User: The target is a regulatory GntR family protein from Pedobacter.
Target sequence: MNNLDNEIESKREPELPIYRKLALSLATDIKAGMYKIGALIPSIGESSKLHGLSIPTIAAAYDLLKKHGIIGLNVSNRYAVKSKNLERFLAEELKMTRQARSQSK
Starting VH and VL, numbered sequentially along each chain: VH: EVQLVESGGGLVQPGGSLRLSCAASGFTYGIYNVHWVRQSPGKGLEWVARIFPNLDLIRYADSVKGRFTISADTSKNTAYLQMNSLRAEDTAIYYCSRLDPRLGGGFAYWGQGTLVTVSS VL: DIQMTQSPILLSASVGDRVTITCRASQDIDSYLAWYQQRTNGSPRLLIYSASNLASGVPSRFSGSRSGTDFTLTISSLQPEDEADYYCQQNEEYPLTFGAGTKVEIK

A model of the two together, with the target as the first chain:
């Protein structure tokens, strides 16, 4: 118990799930102009390699952005930017970040 | 103009410590990431560590785990590599670099490097 | 860990020659391979990403290709400014690993 717990405690855990942080980071880049409407974003596989994160984790981040209409699959079955109207998504994620920090006090 | 500048290298005895800095300027967007890559005659180019500060995502090469700590201060656009318990095989030029996700995750940006010499 | 085996270690050629450098991955890395140029006293410079895509500002005489786990960097007509060390690097998985390098000299 204690040896395993000590090993786990030595690793930093994020305040929010990593997939939400990744989705927020990508949305911020889209808003800042890194990607235009219709532009391809990195595939789930490419993002997995870039971040060293599992395929399911990347997929969850992309699904969150897709549900908000920020990205979607194009005719070539690749994820592309659909909307730069990100204010609602960004406001919601900032609210969740503040809630997580308040609860950790 | 995008720029990375390393500093903090020098001569240190085995078992000693150094702190390297990587100051970034000119980046307006992109997931900020910093990688440390070192180069020595014996081992060539060797990836050392990386951090995605906004994600709190850190990874180390096995050869430096427990001795090196990577960190970042995003308000200063600066990343750090704290190197403790230094060994002769840590002697190298240390580069900081950034991946560009639009370029297949290639290291598109490199600093000039800072020399670390670990010698008795 | 994925090992990248680069050959030749040293290549001597004349201006105008076609130069080929190879890199073999110890396991499948798909196309997650980059090539870098490093001139004397310089930092690495990205030439090719994703095995075959030319980075911005890189002359068109450089090209990359893949056959399975074998990767090739080609300089179609060697120029004096191409005298440098060349490295391949995989980014399929951590730890990210580099080839040992190829030194290209002008005769």
Both the structures and the changes in binding discussed here are a computational model's predictions; none of them was observed in an experiment. First candidate: VH L57F + G105F, with L57 in CDR-H2 and G105 in CDR-H3. Does adding two aromatic rings help?

Reply: L57F + G105F underperforms the parent sequence by a wide margin in silico, so the parent sequence stays as it is. In the parent, VH L57 rests against target L53, while VH G105 only grazes target L50. With both phenylalanines in place, the model finds no reliable placement for the complex. Phenylalanine is bulkier than either original residue, so crowding is a likely reason, but the pair doesn't show which edit matters more.

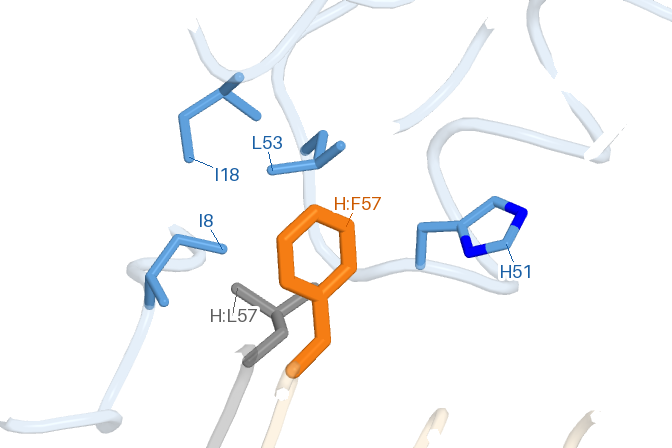
VH L57F with target residues I8, I18, H51 and L53; the old side chain is gray, the new one orange and the target blue. Each close-up shows one of several predicted models, with close polar atoms joined by dashes; some don't hold up in repeat predictions, and the text doesn't count them.

User: Next, a single edit in CDR-H2: VH L55I. Does it matter which of these two similar side chains is there?

Reply: Hardly: L55I performs on a par with the parent sequence in silico, and isn't carried forward. VH L55 packs against target K21 and L22; I55 keeps K21 but loses L22. Elsewhere, VH Y32 picks up contact and an H-bond with target D29, and VH N54 an H-bond with target S25. Isoleucine is as greasy as leucine and about the same size, which probably explains why so little changes.

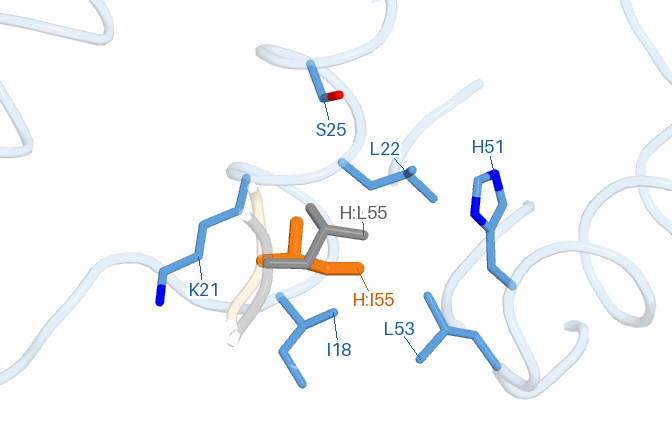
VH L55I with target residues I18, K21, L22, S25, H51 and L53.

User: What about a larger residue there, combined with a CDR-H1 edit: VH I31L + L55F?

Reply: That candidate falls far short of the parent sequence in silico, which therefore remains unchanged. VH I31 has no steady contact with the target to begin with, whereas L55 sits on target K21 and L22. The modelled complex no longer settles into a dependable pose. The wider aromatic ring at 55 may not fit where leucine did, though I31L could also contribute.

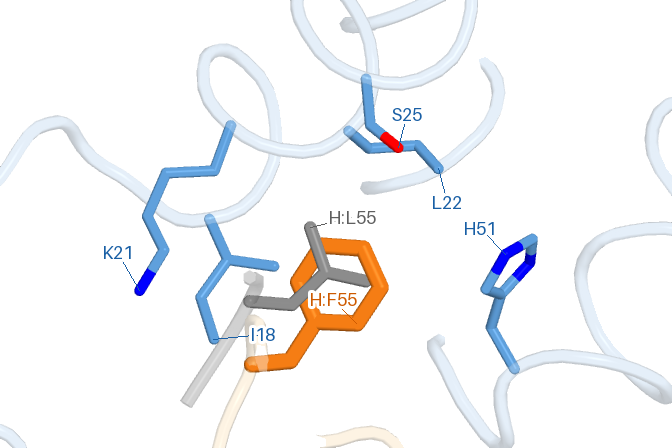
VH L55F with target residues I18, K21, L22, S25 and H51.

User: And going smaller and polar at the same position, with VH G30L + L55S?

Reply: G30L + L55S also underperforms heavily in silico, and the parent sequence is kept. VH G30, in CDR-H1, makes no lasting contact in the parent, so the known loss is at 55, where leucine covers target K21 and L22. Again no trustworthy pose emerges. Serine is too small and polar to replace leucine's greasy surface, a plausible cause, but the new leucine at 30 can't be ruled out.

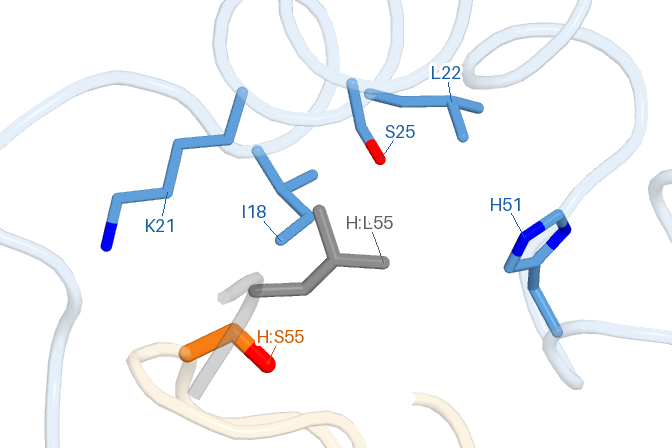
VH L55S, laid onto the earlier design's pose, with target residues I18, K21, L22, S25 and H51.

User: Now one edit on each chain: VH Y29N in CDR-H1 + VL E92D in CDR-L3. The first swaps an aromatic for a small amide, the second shortens an acid. What happens?

Reply: Y29N + E92D outperforms the parent sequence in silico, and both edits are carried forward. VH Y29 lies against target M34; N29 turns instead to target D29, with an H-bond. VL D92 keeps E92's salt bridge with target K49 and adds an H-bond from its own backbone to K49. VH R50 also gains a salt bridge with target E7, and VH L57 reaches E7 and I18. A polar partner for D29 is a reasonable explanation, but the two edits aren't separated.

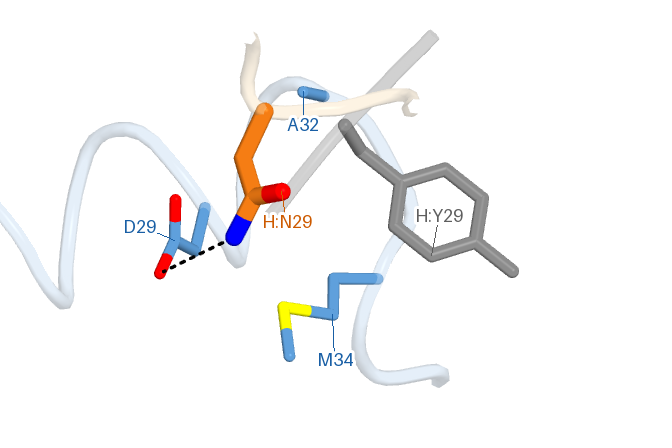
VH Y29N with target residues D29, A32 and M34.

User: On that new parent sequence, VH Y32K replaces another CDR-H1 tyrosine, this time with a positive charge. Better or worse?

Reply: Better: Y32K outperforms the parent sequence in silico and becomes part of it. VH Y32 has an H-bond to target H51; K32 gives that up for a salt bridge with target D29. VH L55 also gains target I18, while VH L57 loses E7 and VH Y60 loses I8. Since this is a single edit, the gain belongs to it, and the likely reason is opposite charges meeting at D29.

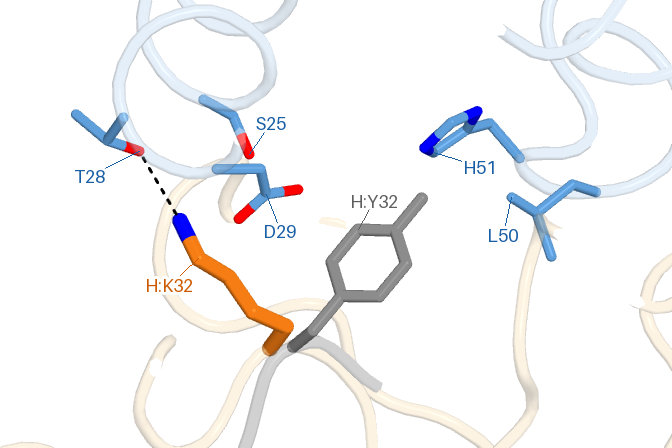
VH Y32K with target residues S25, T28, D29, L50 and H51.

User: Consider VH N29H + L99E, which puts a ring in CDR-H1 and an acid in CDR-H3.

Reply: This pair underperforms in silico, so N29 and L99 stay. VH N29's H-bond to target D29 disappears, and H29 merely brushes D29, A32 and M34. VH L99 packs on target L50, and E99 still does. A charged side chain is a poor match for a leucine, so either edit could be costing something; the candidate doesn't tell them apart.

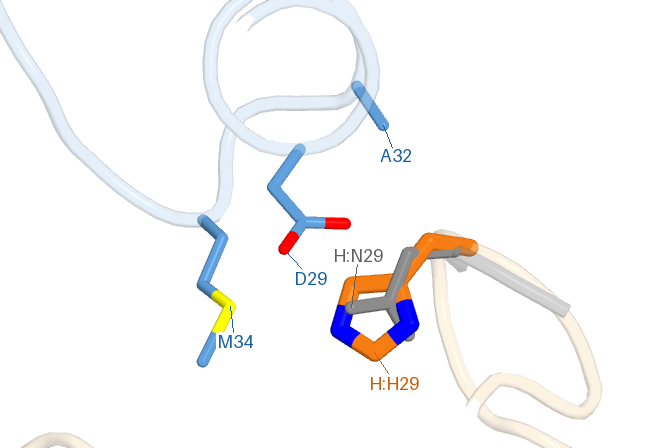
VH N29H with target residues D29, A32 and M34.

User: Then two conservative edits: VH I58V in CDR-H2 + D100N in CDR-H3. Do such small changes register?

Reply: They do, and strongly: I58V + D100N underperforms by a wide margin in silico, leaving the parent sequence in place. Yet VH I58 only touches target E7 lightly, and VH D100 does the same with target M34. Both slight contacts go, as does VH L55's contact with target I18. Those losses look too small to account for the result.

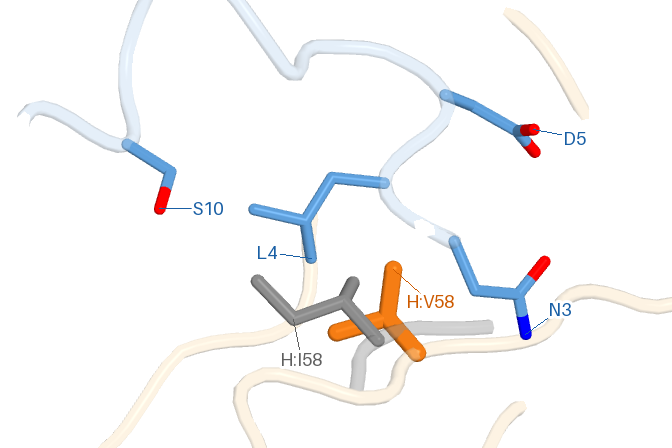
VH I58V with target residues N3, L4, D5 and S10.

User: Would VH D100Q on its own be informative?

Reply: Yes. D100Q alone underperforms by a wide margin in silico, and D100 is retained. Its faint contact with target M34 vanishes and the whole pose shifts. VH L103 gains target E46, K49 and L50, but VH D56 loses its salt bridge with K21, and VH R102 lets go of M34. Both D100Q and D100N remove a negative charge, which may be what matters, although D100's own contacts don't show why.

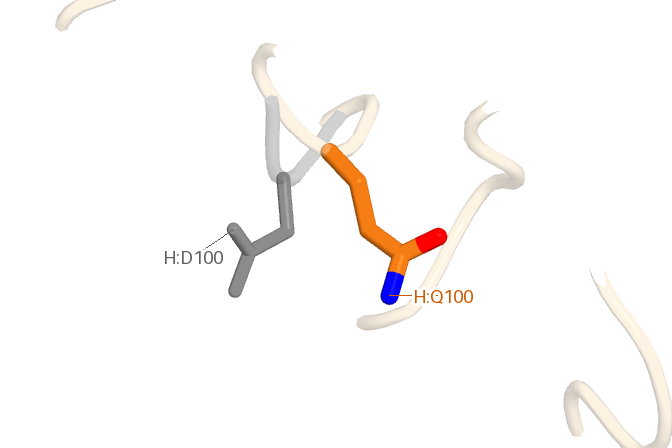
VH D100Q, with the old binder laid onto the new pose; no target residue is close enough to be drawn.

User: Two added positive charges next: VH N29K + L55R. Could they suit this surface?

Reply: Not according to the model: N29K + L55R is far behind the parent sequence in silico and is dropped. The parent has VH N29 H-bonded to target D29, and VH L55 packed on target I18, K21 and L22. The variant yields no pose worth trusting. Arginine at 55 would bring a positive charge to the already positive K21, a probable problem, but N29K hasn't been tested by itself.

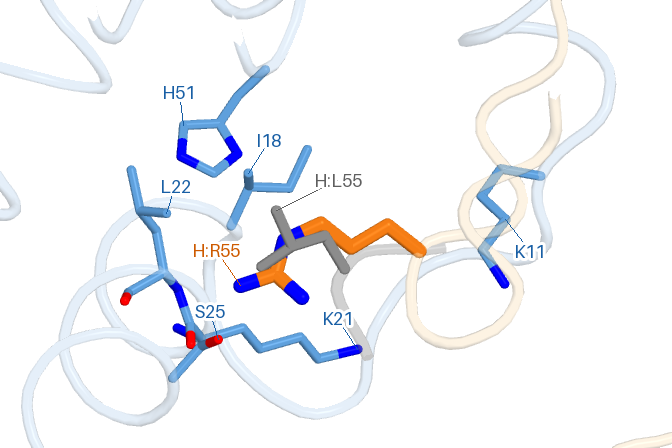
VH L55R with target residues K11, I18, K21, L22, S25 and H51.

User: In CDR-H3, how does VH P101I + R102N fare?

Reply: P101I + R102N underperforms severely in silico, and neither edit is kept. VH P101 packs on target M34, while I101 moves to P42, S47 and L50. VH R102 has an H-bond to the backbone of M34 and also covers M34 and Y35; N102 scarcely reaches Y35. Asparagine is shorter than arginine, which would fit that loss, but the separate effects are unknown.

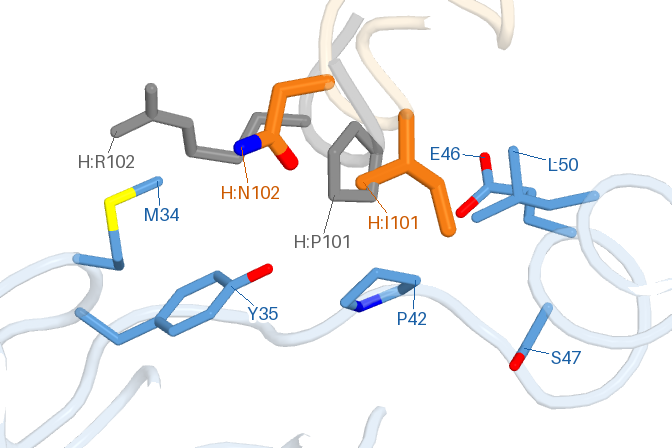
VH P101I and R102N with target residues M34, Y35, P42, E46, S47 and L50.

User: What if two aromatics give way to aliphatic chains, VH F52M in CDR-H2 + VL Y32L in CDR-L1?

Reply: F52M + Y32L underperforms in silico, so both aromatics remain. VH F52 packs on target L50 and H51, but M52 holds only H51. VL Y32 lies on target E46 and K49, and L32 keeps just K49. VL D92's backbone H-bond to K49 and VL Y94's H-bond to the backbone of L50 are lost too. The broad aromatic faces probably cover more of the target, though which one counts more is open.

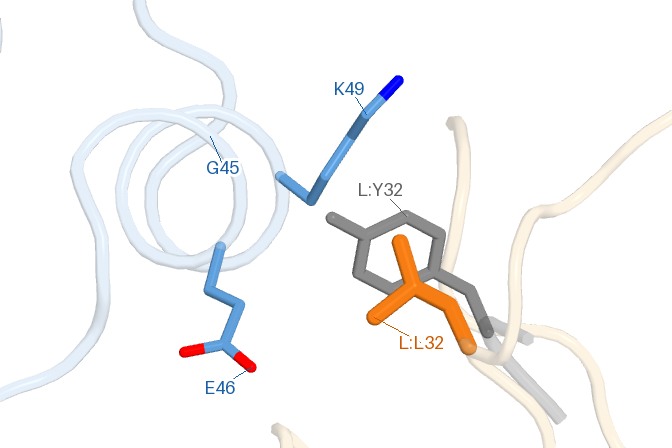
VL Y32L with target residues G45, E46 and K49.

User: Back to position 58, now with a CDR-H3 edit: VH I58M + R102G?

Reply: I58M + R102G trails the parent sequence by a wide margin in silico; I58 and R102 stay. M58 does gain a backbone-to-backbone H-bond with target I8, and VH T28, D56 and Y60 find new contacts with A32, S10 and I8. Against that, G102 has no side chain to reach M34 or Y35, and the salt bridge from VH D56 to K21 is lost, as is VH P101's contact with M34. Losing arginine's reach is the likelier cost, but this isn't isolated.

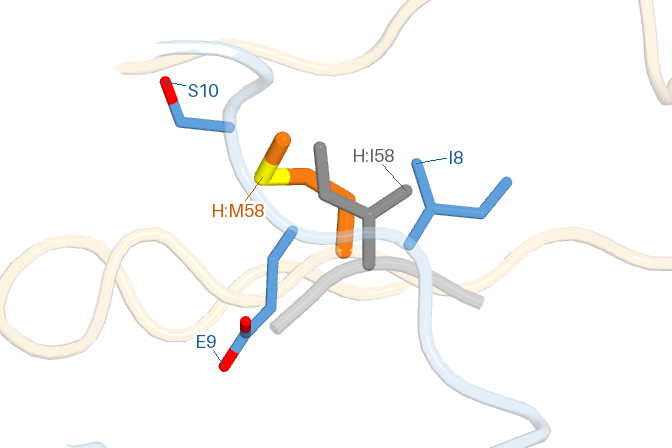
VH I58M with target residues I8, E9 and S10.

User: And VH T28P in CDR-H1 + L99I in CDR-H3?

Reply: T28P + L99I outperforms the parent sequence in silico, and both edits join it. Their own contacts don't explain this: position 28 only skims target A32 before and after, and I99 touches target L50 more lightly than L99 did. Elsewhere, VH K32 gains an H-bond to the backbone of S25, and VH D56 and I58 form backbone-to-backbone H-bonds with S10 and I8. Which edit helps is unresolved.

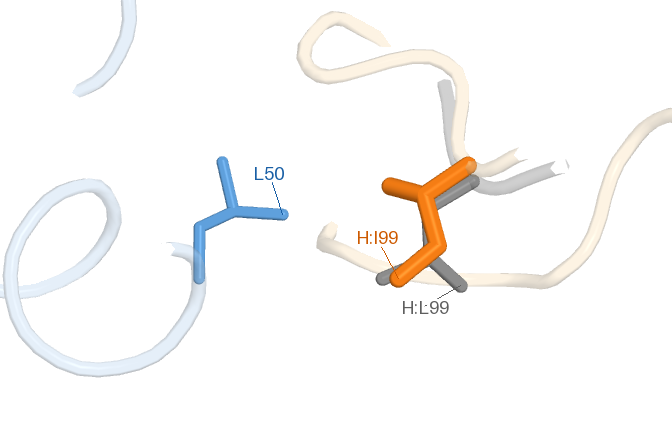
VH L99I with target residue L50.

User: With those in place, what does VH N54E do in CDR-H2?

Reply: Very little: N54E comes out level with the parent sequence in silico and isn't adopted. VH N54 just grazes target K21 and S25, whereas E54 packs on S25 and H-bonds to it. An extra polar contact, then, doesn't guarantee a predicted gain.

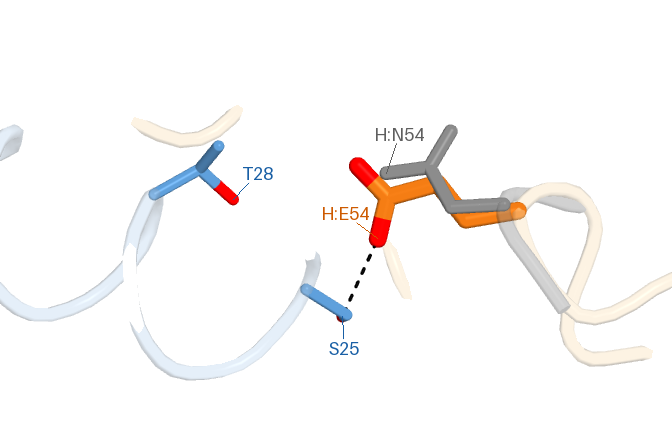
VH N54E with target residues S25 and T28.

User: Try the shorter acid with a second CDR-H2 edit: VH N54D + R59S.

Reply: N54D + R59S outperforms the parent sequence in silico, and both edits are carried forward. D54 gains an H-bond to target S25. S59 has no steady contact, although R59 had a salt bridge with target E7 and also held N6. Meanwhile VH R50 trades its own E7 salt bridge for an H-bond to the backbone of H51, VH F52 regains L50, and VH L57 moves from I18 to H51. The contacts don't settle why the exchange pays, or which edit is responsible.

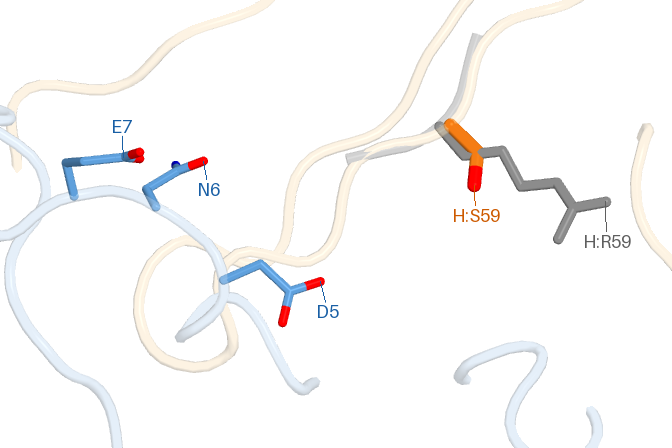
VH R59S with target residues D5, N6 and E7.

User: So which sequence is the overall best, and what does this target want from a binder?

Reply: The best is this last parent sequence, carrying VH T28P, Y29N, Y32K, N54D, L99I and R59S + VL E92D. It outperforms the starting design by a wide margin in silico.
Final VH and VL: VH: EVQLVESGGGLVQPGGSLRLSCAASGFPNGIKNVHWVRQSPGKGLEWVARIFPDLDLISYADSVKGRFTISADTSKNTAYLQMNSLRAEDTAIYYCSRIDPRLGGGFAYWGQGTLVTVSS VL: DIQMTQSPILLSASVGDRVTITCRASQDIDSYLAWYQQRTNGSPRLLIYSASNLASGVPSRFSGSRSGTDFTLTISSLQPEDEADYYCQQNDEYPLTFGAGTKVEIK

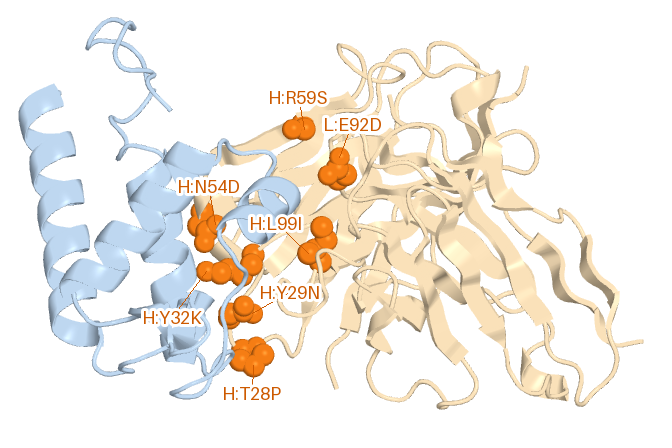
The whole final complex, target in pale blue and binder in pale orange, with side chains that differ from the start as orange spheres.

For VH CDR-H1, the predictions favor polar or positive side chains facing target D29: K32, supported by a single edit, and N29, supported only within a pair.

In CDR-H2, position 55 wants a mid-sized aliphatic residue over K21 and L22. Leucine and isoleucine are level, while phenylalanine, serine and arginine all appear in failing pairs. Keep D56 for its salt bridge with K21, and F52 for L50 and H51. An acid at 54 can reach S25, but glutamate alone brings no gain. R59 appears dispensable, at least alongside N54D.

In CDR-H3, keep D100, since losing its charge is costly even as a single edit. P101 and R102 cover M34, L50 and Y35, and pairs that alter R102 do badly. Position 99 meets L50 and accepts isoleucine alongside T28P; glutamate there is doubtful.

On VL, the model favors an acid at 92 for K49, Y32 across E46 and K49, and Y94 for the backbone of L50. Above all, avoid bulk or positive charge at VH 55, and avoid neutralizing VH D100.